# Minibinder design against a dinitrogenase iron-molybdenum cofactor biosynthesis protein from Desulfovibrionaceae

Target sequence: MQQRILIPILDNEIAPRFDLATDVLIISLVWVDGKIVDREDKVVVLDHPSPEAVCRLVIVHTVNTVICGGIEGEYYDFLVWKGAEVIDDVVGSTADAMSVLLAGELESGMILQRGDSW

Starting binder sequence: SLREKVARFVRGFRPAVREALERMIETGEEEMALMPKVDFGGSKAAEEAAFARQQRIVARFAEEYPDYSYLVEFTTRGDEATYLLLIRKKN

The two are predicted to dock like this:
């Protein structure tokens, strides 16, 4: 079965603001017998910030889970209404966020750190 | 060589984008997609170099033809990478 995760990014970090991101990472995972057997990473680059475009990507790619930083309520509510889980106010790298997500432990408001931040 | 493949990809990409824009202007088409295919042999450095140059090229076209929007997708799966440029007329 497929699982699709969308993360607005800045370099390899979760973008601090959903509405200001221009790069969007979409990770597609294929599960067989409880194991990931295939992974596709797609980076979509917008020519300007557009939260509306990001929301459209969630729909077009049938995204299950959005991991983001700060997000305005209107976009949060829209994504939830469309059936996506939104895990917001997350700070950290995309790799750390994915590790915590796949462990079933990622929650809104988490600060994911590996020793280098303040 | 992978370096030669990246150079050829980049060199061909710019005129392909210009041709697409000129066609859209002439015909009134509101959307066009470009999907050049290149096998980088799994070299992440070559993939990143090509992607960065593609973004730079697209940025210059966005300045030259501001009535269009540009969406760039870079997809990787195993050793394969694909590039997609979607050009749309702005509302």
């Amino acid at each position: 079965m497929q699982q699709r995760i969308l993360i607005p990014i800045l370099d390899n970090e979760i973008a601090p603001r959903f509405d200001l991101a221009t790069d969007v990472l979409i990770i597609s995972l294929v599960w067989v017998d409880g194991k990931i057997v295939d992974r596709e990473d797609k980076v979509v680059v917008l020519d300007h910030p557009s939260p509306e475009a990001v929301c459209r990507l969630v729909i077009v790619h049938t995204v299950n889970t959005v991991i983001c930083g700060g997000i305005e309520g209107e976009y949060y509510d829209f994504l939830v209404w469309k059936g996506a889980e939104v895990i917001d106010d997350v700070v950290g790298s995309t790799a750390d966020a994915m590790s915590v997500l796949l462990a079933g432990e990622l929650e809104s408001g988490m600060i994911l750190q590996r020793g280098d931040s303040w | 060589s992978l370096r030669e493949k990246v150079a050829r990809f980049v060199r061909g990409f710019r005129p392909a984008v210009r041709e697409a824009l000129e066609r859209m202007i002439e015909t009134g088409e509101e959307e066009m997609a470009l999907m050049p295919k290149v096998d980088f042999g799994g070299s992440k450095a070559a993939e990143e170099a090509a992607f960065a140059r593609q973004q730079r090229i697209v940025a210059r076209f966005a300045e030259e033809y501001p009535d269009y929007s540009y969406l760039v997708e870079f997809t990787t799966r195993g050793d394969e990478a694909t590039y997609l440029l979607l050009i749309r007329k702005k509302n």

All structures and binding effects here are model predictions, and experiments might show something different.

## 1. V72->L

The predicted outcome of V72->L is a large gain in binding to the target. Position 72 lies in the binder's second strand, where valine and leucine both make a backbone hydrogen bond with target V45. Nearby, binder Y70 adds a backbone-to-backbone bond with target D47. The longer leucine may fill space better and settle this end of the strand against the target. The mutant becomes the current lead.

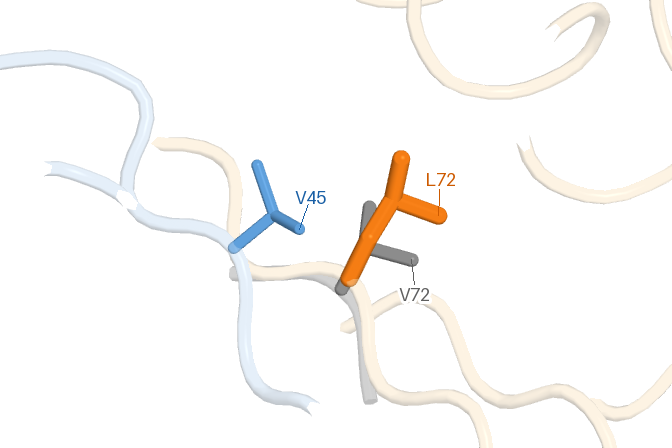
Binder mutation V72->L beside target V45, with the old side chain in gray, the new one in orange and the target in blue. Only one of the repeated predictions is pictured each time, with dashes for its possible hydrogen bonds; the text goes by what most predictions agree on, which may be fewer bonds.

## 2. Y68->K

With Y68->K, the modelled interaction is essentially undisturbed. Binder Y68, early in the second strand, only grazes target D47, and the lysine makes no lasting contact. A positive charge near an aspartate could help in principle, but no salt bridge forms. The current lead keeps Y68.

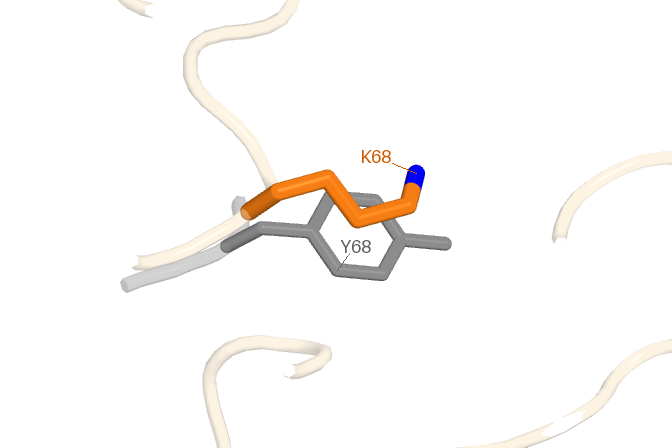
Binder mutation Y68->K, with no target residue near enough to be drawn.

## 3. V58->A

V58->A sharply weakens predicted affinity for the target. Neither residue at this position in the binder's second helix has a steady hold on the target. Elsewhere, binder R77 gains a salt bridge with target E40, while binder Y70 loses its backbone-to-backbone bond with target D47. The effect is probably indirect: trimming valine to alanine may remove packing that supports the binding strand. V58 stays.

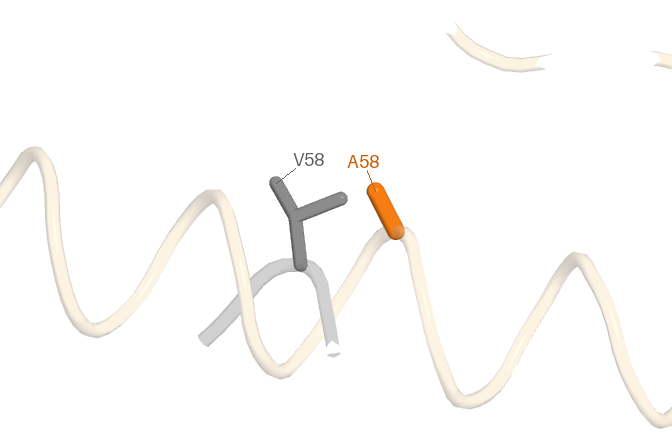
Binder mutation V58->A, with no target residue within drawing range.

## 4. V10->A/M35->N

Mutant V10->A/M35->N shows enhanced target binding in the prediction. Position 10 is in the binder's first helix and position 35 is in a loop, and neither makes steady target contact before or after.

The contacts do not explain the gain, and neither mutation is tested alone. Binder Y70 even loses its backbone-to-backbone bond with target D47, so that loss is unlikely to account fully for the result of V58->A. Both mutations enter the current lead.

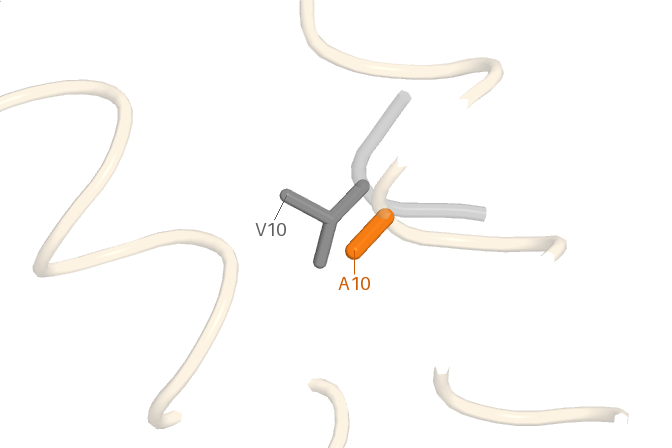
Binder mutation V10->A, with no target residue close enough to appear.

## 5. Y70->F/L71->I

The computed outcome of Y70->F/L71->I is a large loss of binding. In the binder's second strand, F70 keeps the tyrosine's hydrogen bonding to target D47 and adds a backbone-to-backbone bond. I71 packs against target L46, whereas the leucine rests on V44.

The binder's second helix also gains contacts, Q55 with target V45 and both V58 and A62 with target D47, while binder T75 loses a hydrogen bond to target K42. This suggests a shifted fit, in which nonpolar side chains crowding an aspartate may be a poor trade. The current lead is unchanged.

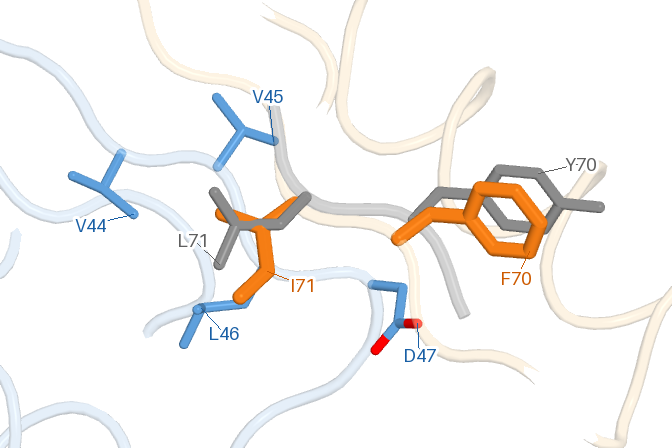
Binder mutations Y70->F/L71->I with target V44, V45, L46 and D47.

## 6. G78->R

Due to G78->R, the predicted interaction is undermined. Binder G78, in the loop after the second strand, just brushes target R39. The arginine forms a salt bridge with target D38, but binder F51 loses its packing against target V43. The charge pairing suits this acidic stretch, yet in this background it may not repay the lost hydrophobic contact or the loss of glycine's flexibility. The current lead keeps G78.

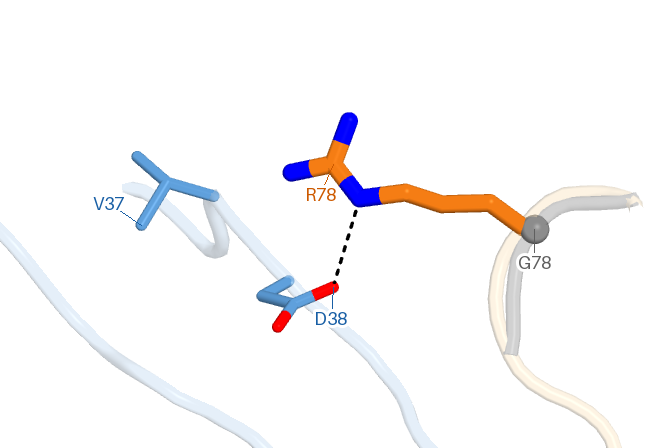
Binder mutation G78->R with target V37 and D38.

## 7. Y70->H

Y70->H greatly weakens predicted affinity for the target. Binder Y70 makes a backbone-mediated hydrogen bond with target D47, whereas the histidine mutant has no reliably placed complex from which to read contacts. The smaller, more polar ring may be less able to support this end of the strand. The mutation is dropped.

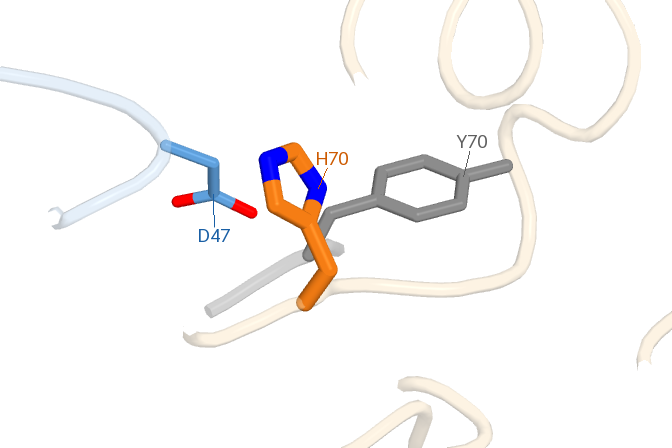
Binder mutation Y70->H beside target D47.

## 8. E31->F/F51->L/L71->Q/F74->E

Mutant E31->F/F51->L/L71->Q/F74->E has severely diminished target binding in the model, and its position on the target is uncertain. In the current lead, E31 in the first strand has no steady target contact, F51 in the second helix covers target V43 and V45, L71 lies against target V44, and F74 pairs its backbone with target V43.

Putting polar and charged groups beside this run of valines plausibly disrupts hydrophobic packing, though no single mutation can be blamed. None is kept.

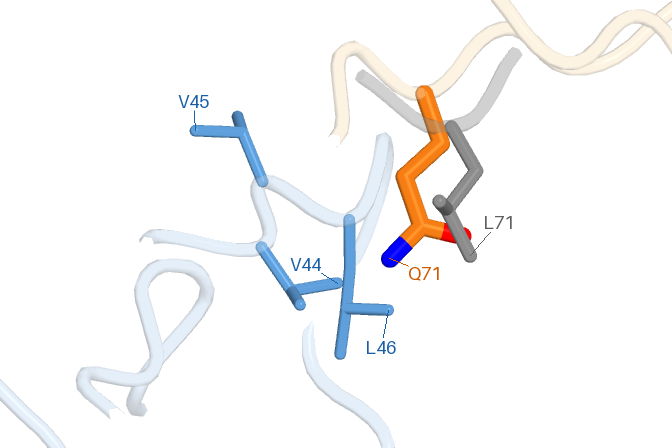
Binder mutation L71->Q, laid onto the current lead's pose, with target V44, V45 and L46.

## 9. F74->R

The predicted outcome of F74->R is no real change in binding. Arginine preserves the backbone hydrogen bond that binder F74 makes with target V43. Tolerance of so different a side chain suggests that this strand position contributes mainly through its backbone, and that the aromatic ring is dispensable. With no gain on offer, the current lead retains F74.

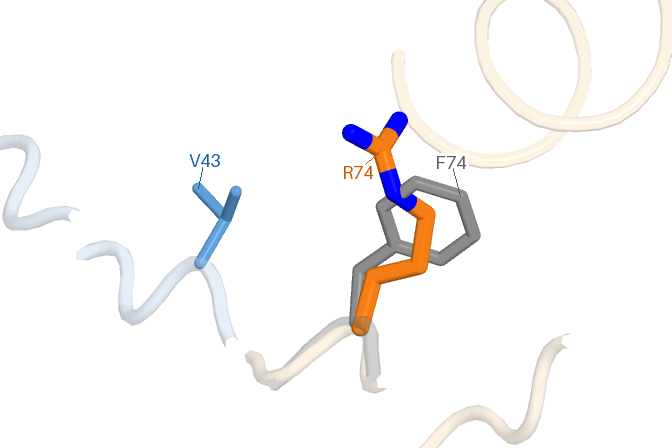
Binder mutation F74->R beside target V43.

## 10. S69->V/L71->I

Due to S69->V/L71->I, the modelled interaction is badly undermined. Binder position 69 only skims target D47, as either serine or valine. I71 makes glancing contact with target V44 and V45 in place of leucine's packing on V44.

Binder Y70 regains its backbone-to-backbone bond with target D47, but binder F51 comes away from target V43. Looser cover of the valines may explain the loss, although the two mutations cannot be separated. Neither is carried forward.

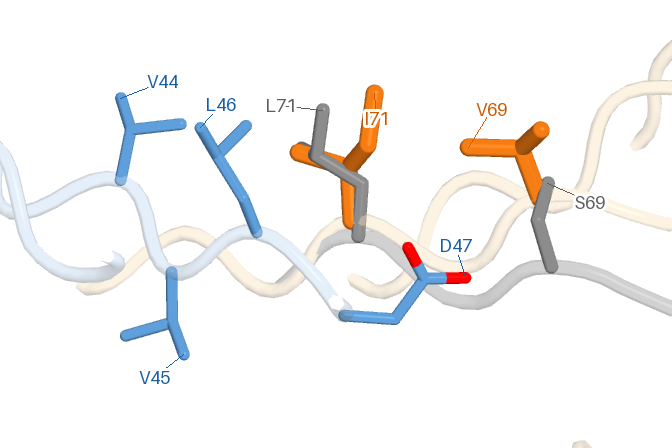
Binder mutations S69->V/L71->I with target V44, V45, L46 and D47.

## 11. Q55->I/S69->V/L71->N/L72->I

Q55->I/S69->V/L71->N/L72->I strongly weakens computed affinity for the target. In the binder's second helix, I55 packs against target V45, which glutamine scarcely reaches. Along the strand, V69 remains marginal to target D47, N71 still lies against target V44, and I72 keeps the backbone bond with target V45.

However, binder T75 loses its hydrogen bond to target K42, and binder R88 comes close to the like-charged target R56. Repulsion, a polar residue against V44 and the removal of the favorable L72 could all contribute. The current lead stands.

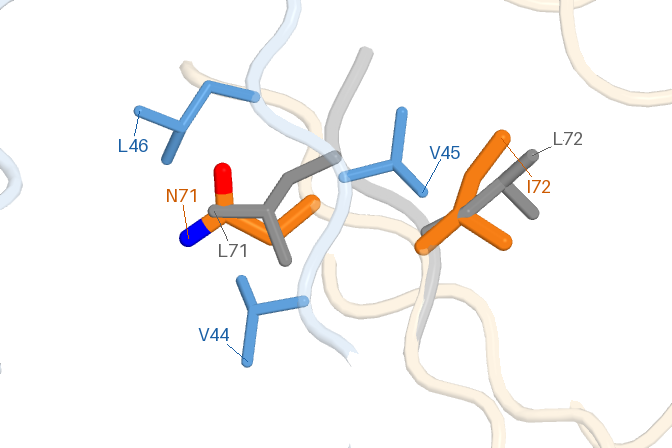
Binder mutations L71->N/L72->I with target V44, V45 and L46.

## 12. Y70->H/L71->M/E73->I/F74->W

Mutant Y70->H/L71->M/E73->I/F74->W shows greatly diminished predicted binding, with no dependable docking arrangement. The mutations rewrite the binder strand that runs alongside target V43 to D47. They also remove the charge of binder E73, which in the current lead forms a salt bridge with target K42 while packing against V44.

Y70->H alone is enough for a similar result, so this mutant says little about the other substitutions. All are discarded.

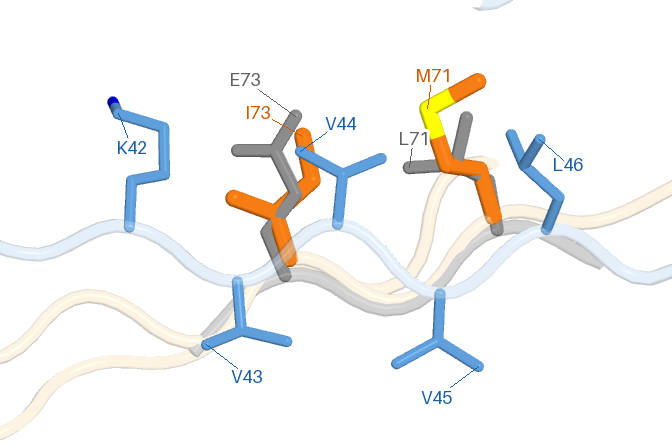
Binder mutations L71->M/E73->I with target K42, V43, V44, V45 and L46.

## 13. P15->A/Q55->K/Y70->F/G78->R

The predicted outcome of P15->A/Q55->K/Y70->F/G78->R is a gain in binding. Binder K55 turns glutamine's faint contact into packing against target V45 and adds a salt bridge with target D23. Lysine suits this spot because its hydrocarbon stem can cover the valine while its charged tip reaches the aspartate.

Binder F70 keeps the hydrogen bond with target D47, and R78 again pairs with target D38. A15 has no steady target contact, though replacing proline may regularize the binder's first helix. Binder T75 loses its hydrogen bond to target K42, evidently an affordable loss.

K55 is an appealing explanation, but it is not tested alone. Since G78->R is unfavorable by itself in mutant 6, it is either carried by the other mutations or helpful only in their company. The whole set enters the current lead.

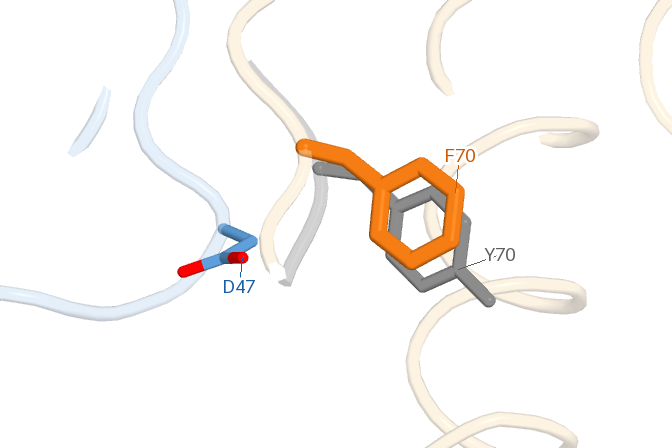
Binder mutation Y70->F beside target D47.

## 14. F70->R/F74->L

With F70->R/F74->L, the predicted interaction is heavily undermined, and the binder finds no convincing position on the target. In the current lead, these strand residues hydrogen bond with target D47 and V43, respectively. Position 74 accepts arginine in mutant 9, whereas position 70 rejects histidine in mutant 7. F70->R is therefore the likelier cause, despite a charge that would complement D47. Both phenylalanines stay.

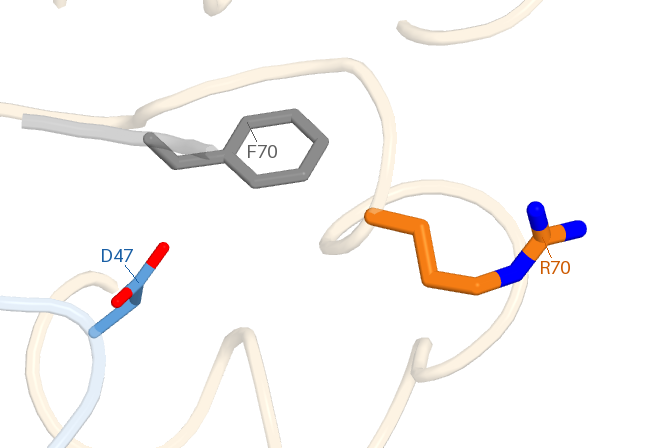
Binder mutation F70->R, laid onto the current lead's pose, beside target D47.

## 15. F70->Y/L71->I

F70->Y/L71->I leaves predicted affinity for the target about as it is. The restored binder tyrosine keeps the hydrogen bond with target D47, and I71 again moves its packing from target V44 to L46. Either large aromatic ring appears workable at position 70. Isoleucine at 71 is tolerated here, so the losses in mutants 5 and 10 seem to depend on the surrounding sequence. The current lead is unchanged.

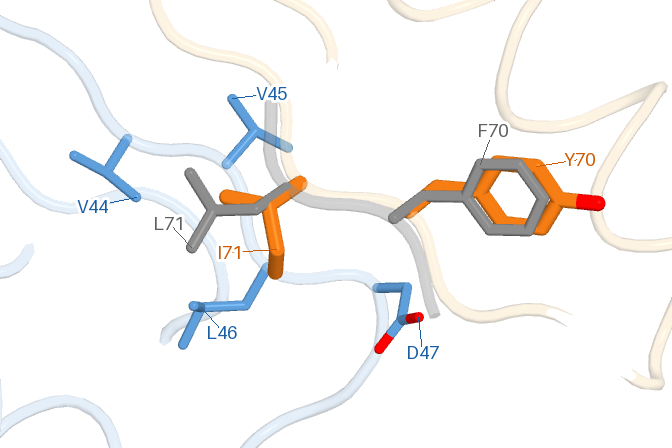
Binder mutations F70->Y/L71->I with target V44, V45, L46 and D47.

## 16. F51->L/L71->I

Mutant F51->L/L71->I largely preserves target binding in the model. Binder L51 gives up phenylalanine's packing against target V43 and V45, and I71 only brushes target V44 and V45. Meanwhile, binder L72 begins to pack against V45. That contact, perhaps with support from binder K55, may compensate, which suggests that F51 is not essential in this background. Neither mutation is adopted.

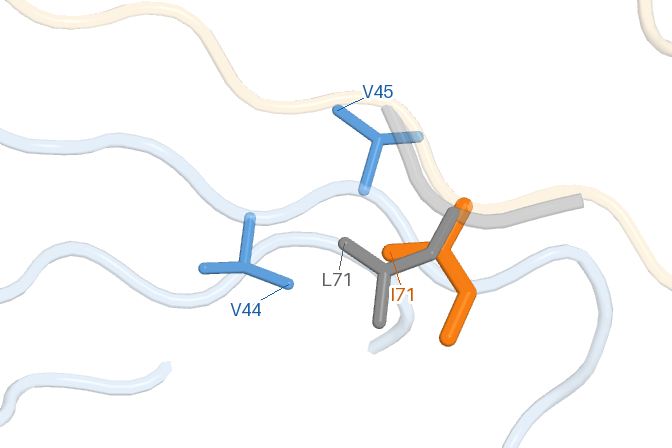
Binder mutation L71->I with target V44 and V45.

## 17. F51->Y/K55->L/T76->D/R77->K

The computed outcome of F51->Y/K55->L/T76->D/R77->K is a large loss of binding, with no trustworthy placement of the binder. Y51 adds a hydroxyl to the ring that covers target V43 and V45, and L55 cannot replace lysine's salt bridge with target D23.

In the current lead, T76 pairs its backbone with target D41, while R77 bridges to target D38 and packs against E40. Aspartate at 76 forms strands poorly and brings negative charge to an acidic stretch, and lysine at 77 may not reproduce arginine's contacts. Any of these could contribute, and none is kept.

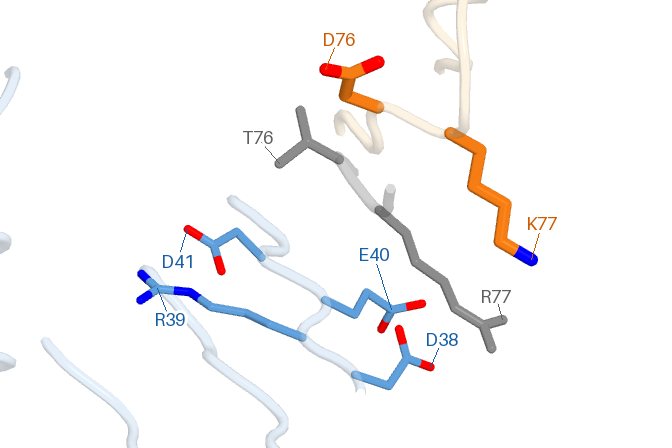
Binder mutations T76->D/R77->K, laid onto the current lead's pose, with target D38, R39, E40 and D41.

## The resulting design and what the target favors

The best design is mutant 13, which carries V10->A/P15->A/M35->N/Q55->K/Y70->F/V72->L/G78->R. It has a confidently modelled interface and is predicted to bind far better than the starting binder.

Final binder sequence: SLREKVARFARGFRAAVREALERMIETGEEEMALNPKVDFGGSKAAEEAAFARQKRIVARFAEEYPDYSFLLEFTTRRDEATYLLLIRKKN

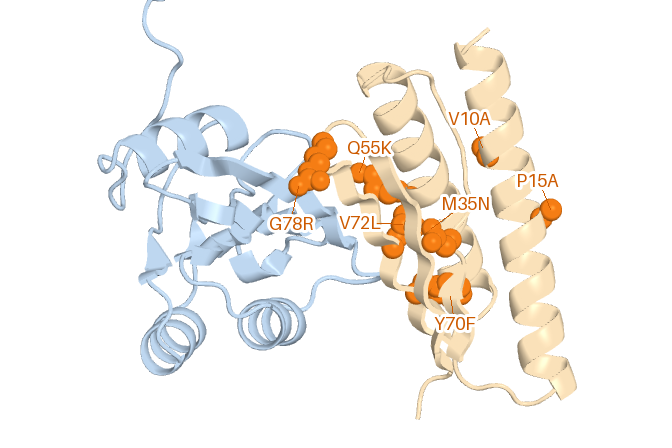
The final complex, with the target in pale blue, the binder in pale orange and the side chains that differ from the start as orange spheres.

The predictions favor a binder strand that pairs with the target's strand, using the backbones of binder positions 72, 74 and 76 against target V45, V43 and D41. Leucine at 72 is the one mutation shown to help on its own, while position 74 accepts phenylalanine or arginine. Position 70, beside target D47, favors tyrosine or phenylalanine.

The target's V43, V44 and V45 appear to want nonpolar cover, supplied by binder F51, L71 and the stems of K55 and E73. Leucine is the most dependable choice at 71, with isoleucine tolerated only in some backgrounds. Around this patch, the best design matches charges: binder K55 with target D23, E73 with target K42, and R77 and R78 with target D38.

The predictions argue against histidine at binder position 70 and against shrinking V58 to alanine, even though V58 has no steady target contact. With less certainty, they also disfavor arginine at 70, polar residues at 71 and added negative charge near target D38 to D41. An extra salt bridge or hydrogen bond does not ensure better predicted binding, so each is best judged together with the packing and strand pairing around it.